Biochemist: A tryptophan near the N-terminus marks this site on a Citrobacter protein containing a signal transduction protein PmrD domain. The binder is an antibody Fv.

Target: MEWHVKKSCCLKKTGKIYIVICDSGGSLKMLAEAQTSERVNVGDLLSPLKDALYCINLDTSRVIKIIDARQYHCDDWQRLLHLSEGK

Starting design: VH: EVQLVESGGGLVQPGGSLRLSCAASGFTLSDFAMNWVRQAPGKGLEWVGEIEKKGTLSTTHYAESVKGRFTISRDDSKNSLYLQMNSLKTEDTAVYYCARLSPNPFTRNREEYREDPWGQGTTVTVSS VL: DIVMTQTPLSLSVTPGQPASISCKSSQSFPFSNGYSFLNWVLQKPGQSPQRLIYEASNRASGVPDRFSGSGSGTDFTLKISRVEAEDVGVYYCMQALLPITFGQGTKLEIK

Structural biologist: The structures are modelled, and every verdict on binding is a prediction from an interface score, not a measurement. HC and LC mark the antibody's heavy and light chains, each numbered sequentially; unprefixed residues are the target's.

Biochemist: What does LC F37M do?

Structural biologist: LC Phe37 rests against Leu28. The mutant scores below the start and cannot be placed reliably on the target. Flexible methionine probably supports that leucine less well than a flat ring.

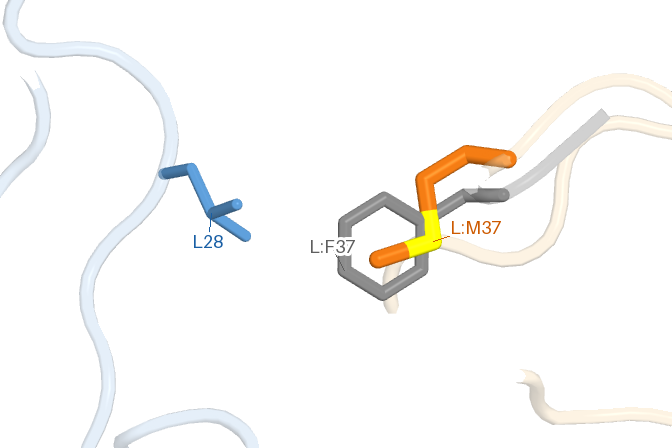
LC F37M beside Leu28, with the old side chain gray, the new one orange and target residues blue. Here and below, any dashes link polar atoms that lie close in one sampled model; only those that persist from model to model count as bonds in the text.

Biochemist: And HC N104D/LC F31Y?

Structural biologist: HC Asn104 grazes Ala69, and LC Phe31 grazes Met1. The pair is predicted to be deleterious. Without a dependable model, I cannot separate the added charge from the added hydroxyl.

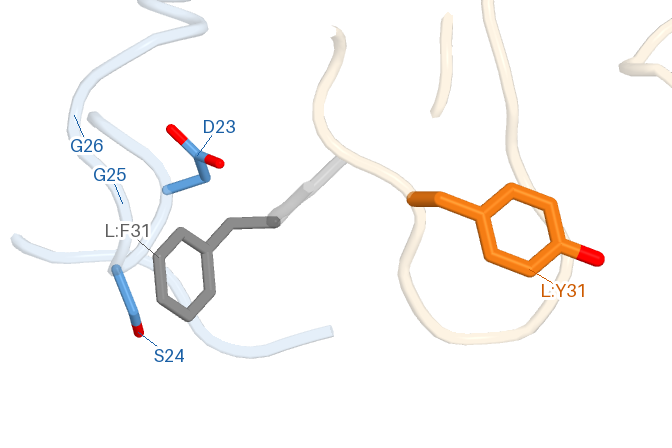
LC F31Y, overlaid on the earlier pose near Asp23, Ser24, Gly25 and Gly26.

Biochemist: What about HC T56S/L57E?

Structural biologist: In CDR-H2, HC Thr56 brushes Tyr18 and Leu83, while HC Leu57 nestles among Tyr18, Leu31, Arg70 and Leu80. The mutant is predicted to bind worse. Its placement is uncertain, but a carboxylate probably suits those largely nonpolar surroundings poorly.

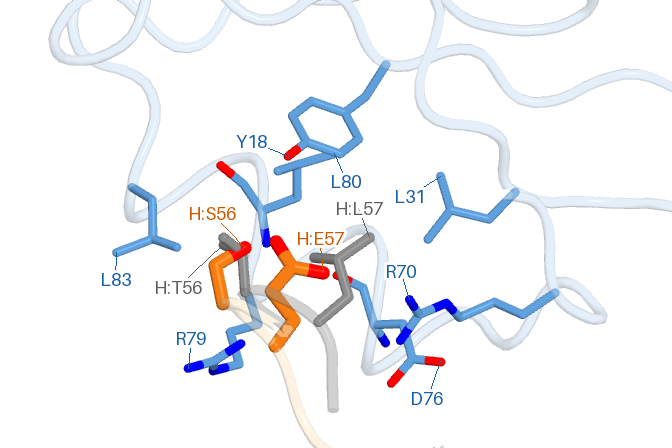
HC T56S/L57E, overlaid on the earlier pose near Tyr18, Leu31, Arg70 and Leu80.

Biochemist: How does LC F31T/A96N fare?

Structural biologist: The original residues only skim Met1 and Gln71, respectively. The pair is predicted to be neutral, so the start remains the current lead. Neither replacement holds a contact, though HC Thr56 gains a hydrogen bond to Tyr18. Apparently there is little to lose here.

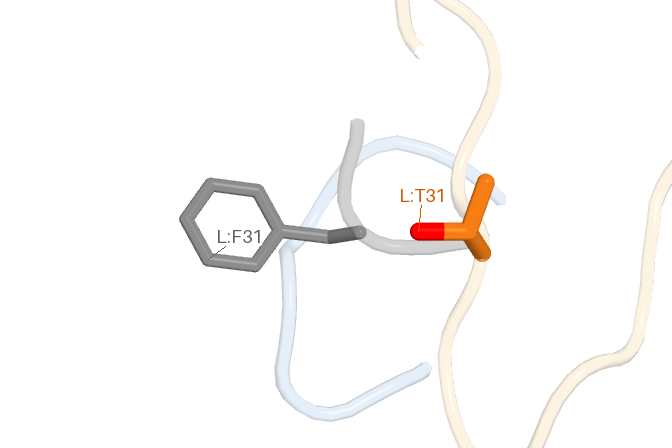
LC F31T, with the old binder overlaid on the new pose and no target residue close enough to draw.

Biochemist: And HC S58Y/LC F29L?

Structural biologist: HC Ser58 lightly touches Arg70 and Arg79; LC Phe29 has no lasting target contact. This mutant scores above the start and becomes the current lead. HC Tyr58 hydrogen-bonds through its backbone to Arg79, while LC Leu29 stays unengaged. The loops may sit better, but neither swap can be credited alone.

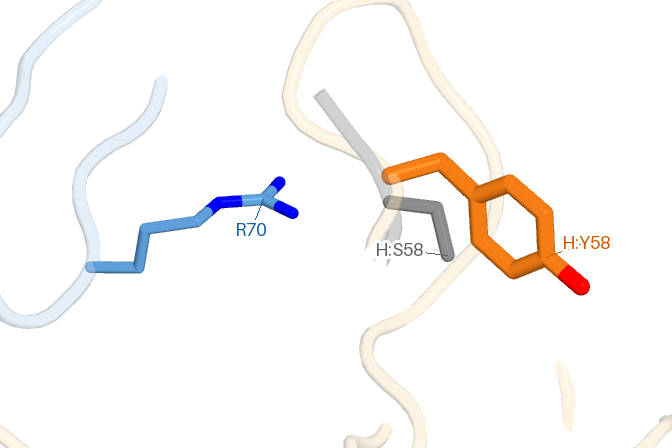
HC S58Y beside Arg70.

Biochemist: What happens with HC E52Y?

Structural biologist: HC Glu52, in CDR-H2, lies against Arg70. The swap is computed to be favorable and is carried forward. Tyrosine spans Asp68, Ala69 and Arg70, hydrogen-bonding to Asp68 and the Ala69 backbone. It likely helps by covering that strand and replacing a negative charge near Asp68 with a hydrogen-bond donor.

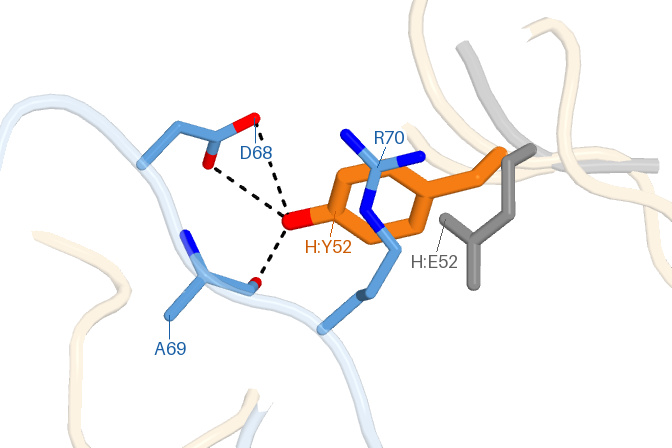
HC E52Y with Asp68, Ala69 and Arg70.

Biochemist: And HC Y52G/T56S?

Structural biologist: HC Tyr52 makes those strand contacts, and HC Thr56 both touches and hydrogen-bonds to Tyr18. The mutant scores below the current lead. Glycine scarcely reaches Arg70, serine bonds to Arg70 instead of Tyr18, and HC Pro105 leaves Trp3. Losing either the ring or the Tyr18 link could account for it.

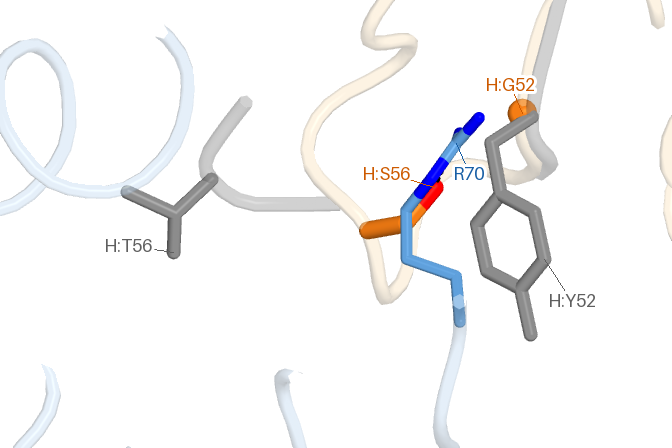
HC Y52G/T56S near Arg70, with the old binder overlaid on the new pose.

Biochemist: What about HC T56S/LC A96I?

Structural biologist: HC Thr56 holds Tyr18, and the backbone of LC Ala96, in CDR-L3, hydrogen-bonds to Gln71. This pair is predicted to bind far worse. Both bonds disappear, as does the one from HC Tyr52 to Ala69, and serine merely grazes Asp68 and Arg70. Threonine's methyl may steady its loop, or isoleucine may be too bulky.

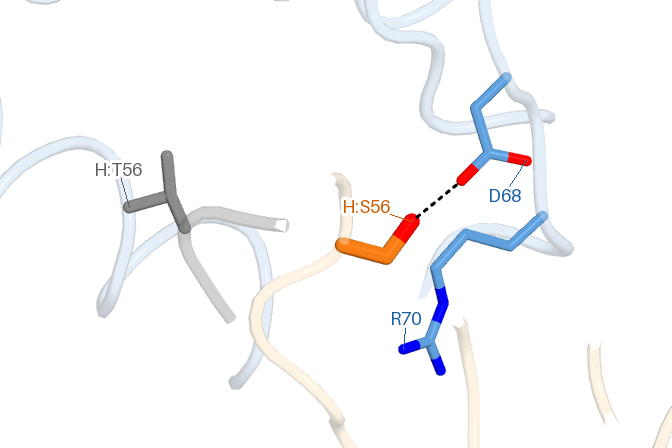
HC T56S near Asp68 and Arg70, with the old binder overlaid on the new pose.

Biochemist: How about HC L57Y/F106I?

Structural biologist: HC Leu57 here touches Leu80. HC Phe106, in CDR-H3, sits among Trp3, Ile21, Met30, Tyr54, Ile66 and Ala69. The mutant is far inferior by the score, and no trustworthy arrangement emerges. Isoleucine may underfill that hydrophobic patch, and tyrosine may crowd the leucine's place.

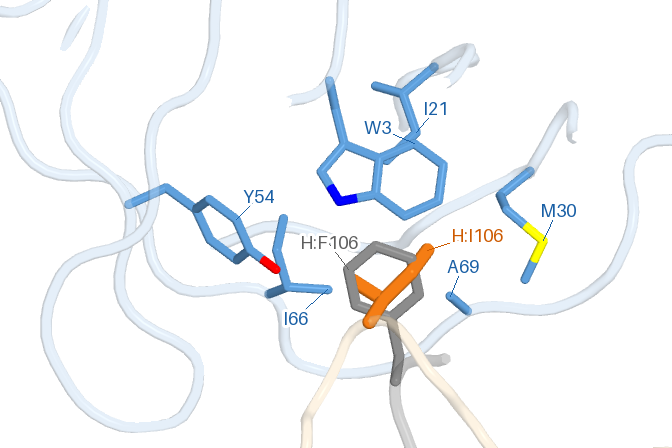
HC F106I among Trp3, Ile21, Met30, Tyr54, Ile66 and Ala69.

Biochemist: And HC L57E/R108S?

Structural biologist: HC Leu57 meets Leu80, while HC Arg108 just reaches Ile66. The pair is computed to be strongly unfavorable. Neither replacement keeps a contact, and the antibody shifts, gaining a salt bridge from HC Glu50 to Arg70 but losing the Tyr18 hydrogen bond. Glutamate again looks ill-suited to replace leucine, though it never appears alone.

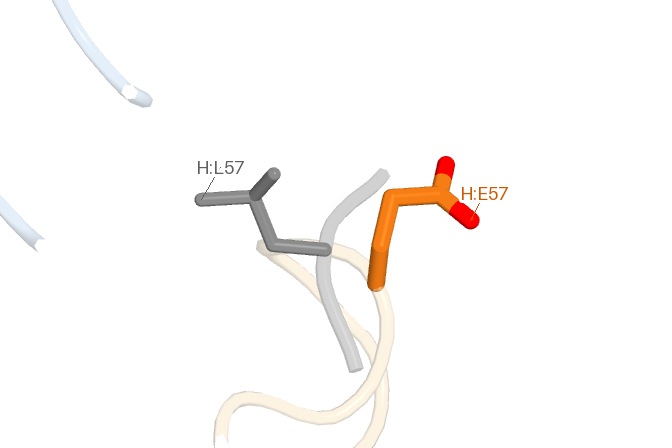
HC L57E, with the old binder overlaid on the new pose and no target residue within drawing range.

Biochemist: What does HC Y52G/LC P30T do?

Structural biologist: HC Tyr52 covers Asp68 through Arg70, and LC Pro30, in CDR-L1, leans on Ser27 and Leu28. The mutant is predicted to bind worse. Glycine only brushes Arg70, threonine has no stable partner, and the antibody repositions. New contacts, including the HC Glu50 salt bridge to Arg70, seemingly fail to repay the lost packing.

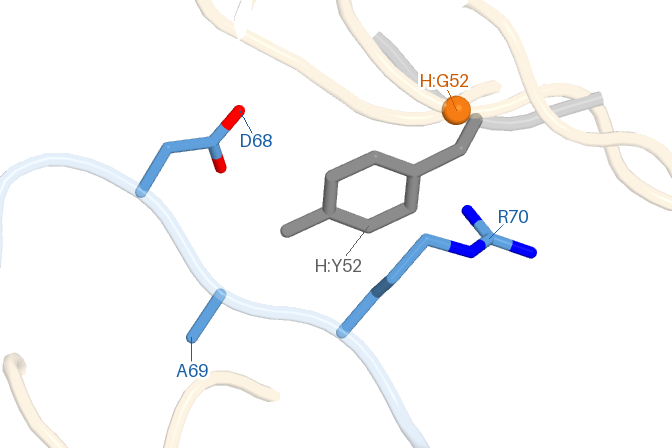
HC Y52G with Asp68, Ala69 and Arg70.

Biochemist: And LC L97H alone?

Structural biologist: LC Leu97 makes glancing contact with Leu28 and Gln71. The swap is predicted to be strongly deleterious. Histidine hydrogen-bonds to Gln71, but LC Leu98 stops packing there, HC Asn104 leaves Met30 and LC Ser32 leaves Met1. Other packing appears, so the contacts do not explain so large a drop.

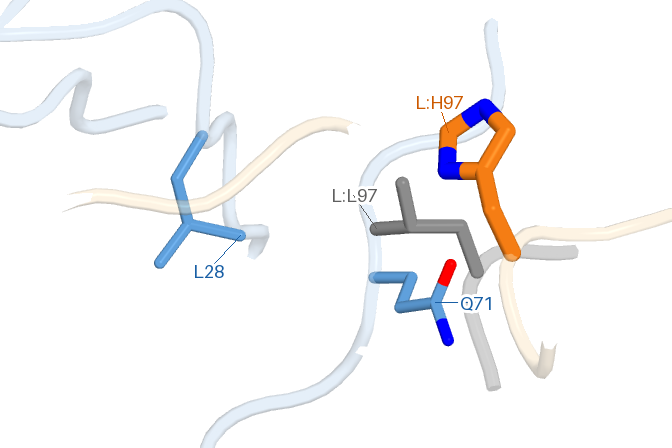
LC L97H with Leu28 and Gln71.

Biochemist: What about HC Y58S/S102H?

Structural biologist: HC Tyr58 by now only grazes Arg79, and HC Ser102, in CDR-H3, has no regular target partner. The mutant scores far above the current lead and replaces it. The restored serine skims Arg70 and Arg79, and histidine brushes Gln71. Elsewhere, HC Thr59 moves onto Arg79, HC Pro105 onto Met30 and LC Ser32 onto Trp3. The benefit may be indirect, through loop shape, and neither swap is isolated.

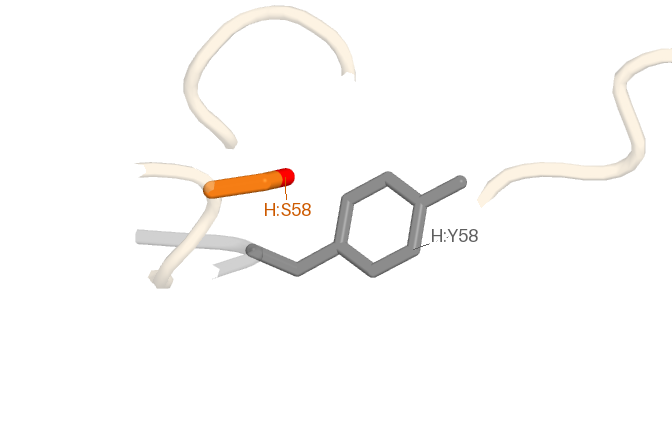
HC Y58S, with no target residue near enough to show.

Biochemist: How does HC Y52E/LC L98M fare?

Structural biologist: HC Tyr52 hydrogen-bonds to Asp68 and Ala69, and the LC Leu98 backbone to Gln71. The pair scores far below the current lead. Methionine keeps the backbone bond and touches Hi​s73, whereas glutamate retains only the Arg70 contact. Given the earlier single swap, losing tyrosine is the likelier cause.

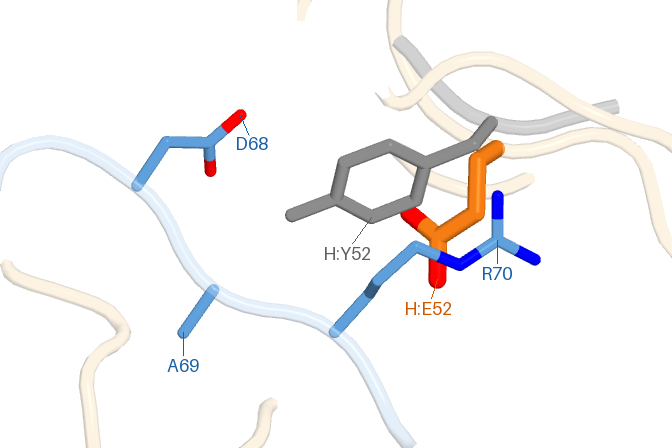
HC Y52E with Asp68, Ala69 and Arg70.

Biochemist: And HC L57R?

Structural biologist: HC Leu57 now fits against Tyr18, Leu31, Asp68 and Arg70, its backbone bonded to Arg70. The swap is computed to be highly unfavorable. Arginine lies instead against Leu83 and Arg79, and HC Tyr52 loses its Ala69 bond. Lost packing and repulsion from Arg79 probably both contribute.

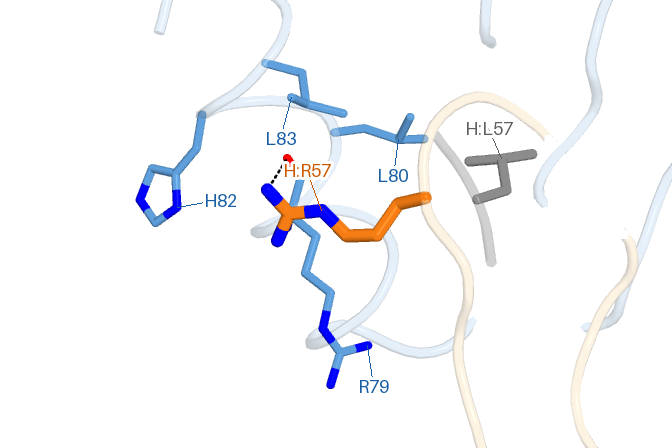
HC L57R near Arg79, Leu80, His82 and Leu83, with the old binder overlaid on the new pose.

Biochemist: Which design ranks highest overall?

Structural biologist: The one carrying HC E52Y/S102H/LC F29L, with HC Ser58 restored. It is predicted to bind far better than the start, and its interface is modelled with confidence.

Its sequence: VH: EVQLVESGGGLVQPGGSLRLSCAASGFTLSDFAMNWVRQAPGKGLEWVGEIYKKGTLSTTHYAESVKGRFTISRDDSKNSLYLQMNSLKTEDTAVYYCARLHPNPFTRNREEYREDPWGQGTTVTVSS VL: DIVMTQTPLSLSVTPGQPASISCKSSQSLPFSNGYSFLNWVLQKPGQSPQRLIYEASNRASGVPDRFSGSGSGTDFTLKISRVEAEDVGVYYCMQALLPITFGQGTKLEIK

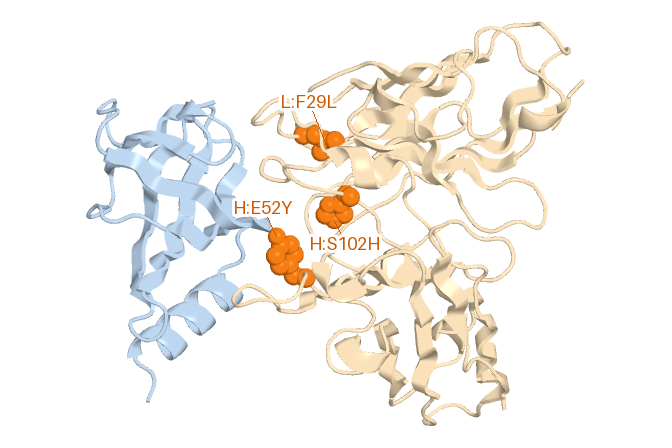
The whole final complex, target pale blue and binder pale orange, with HC E52Y/S102H/LC F29L as orange spheres.

Biochemist: So what does this target want from a binder?

Structural biologist: The predictions favor a ring with a hydrogen-bond donor, HC Tyr52, over Asp68 through Arg70, and an uncharged aliphatic residue, HC Leu57, beside Tyr18 and Leu31. Single swaps also support aromatic LC Phe37 and nonpolar LC Leu97 near Leu28.

Paired swaps suggest keeping aromatic HC Phe106 in the hydrophobic patch around Trp3, HC Thr56 on Tyr18, small LC Ala96 by Gln71, and HC His102 together with HC Ser58. The model adds salt bridges from HC Lys53 to Asp68 and HC Arg108 to Asp51.

The predictions disfavor either charge at HC position 57, glycine or glutamate at HC position 52, and histidine at LC position 97, even though it adds a hydrogen bond.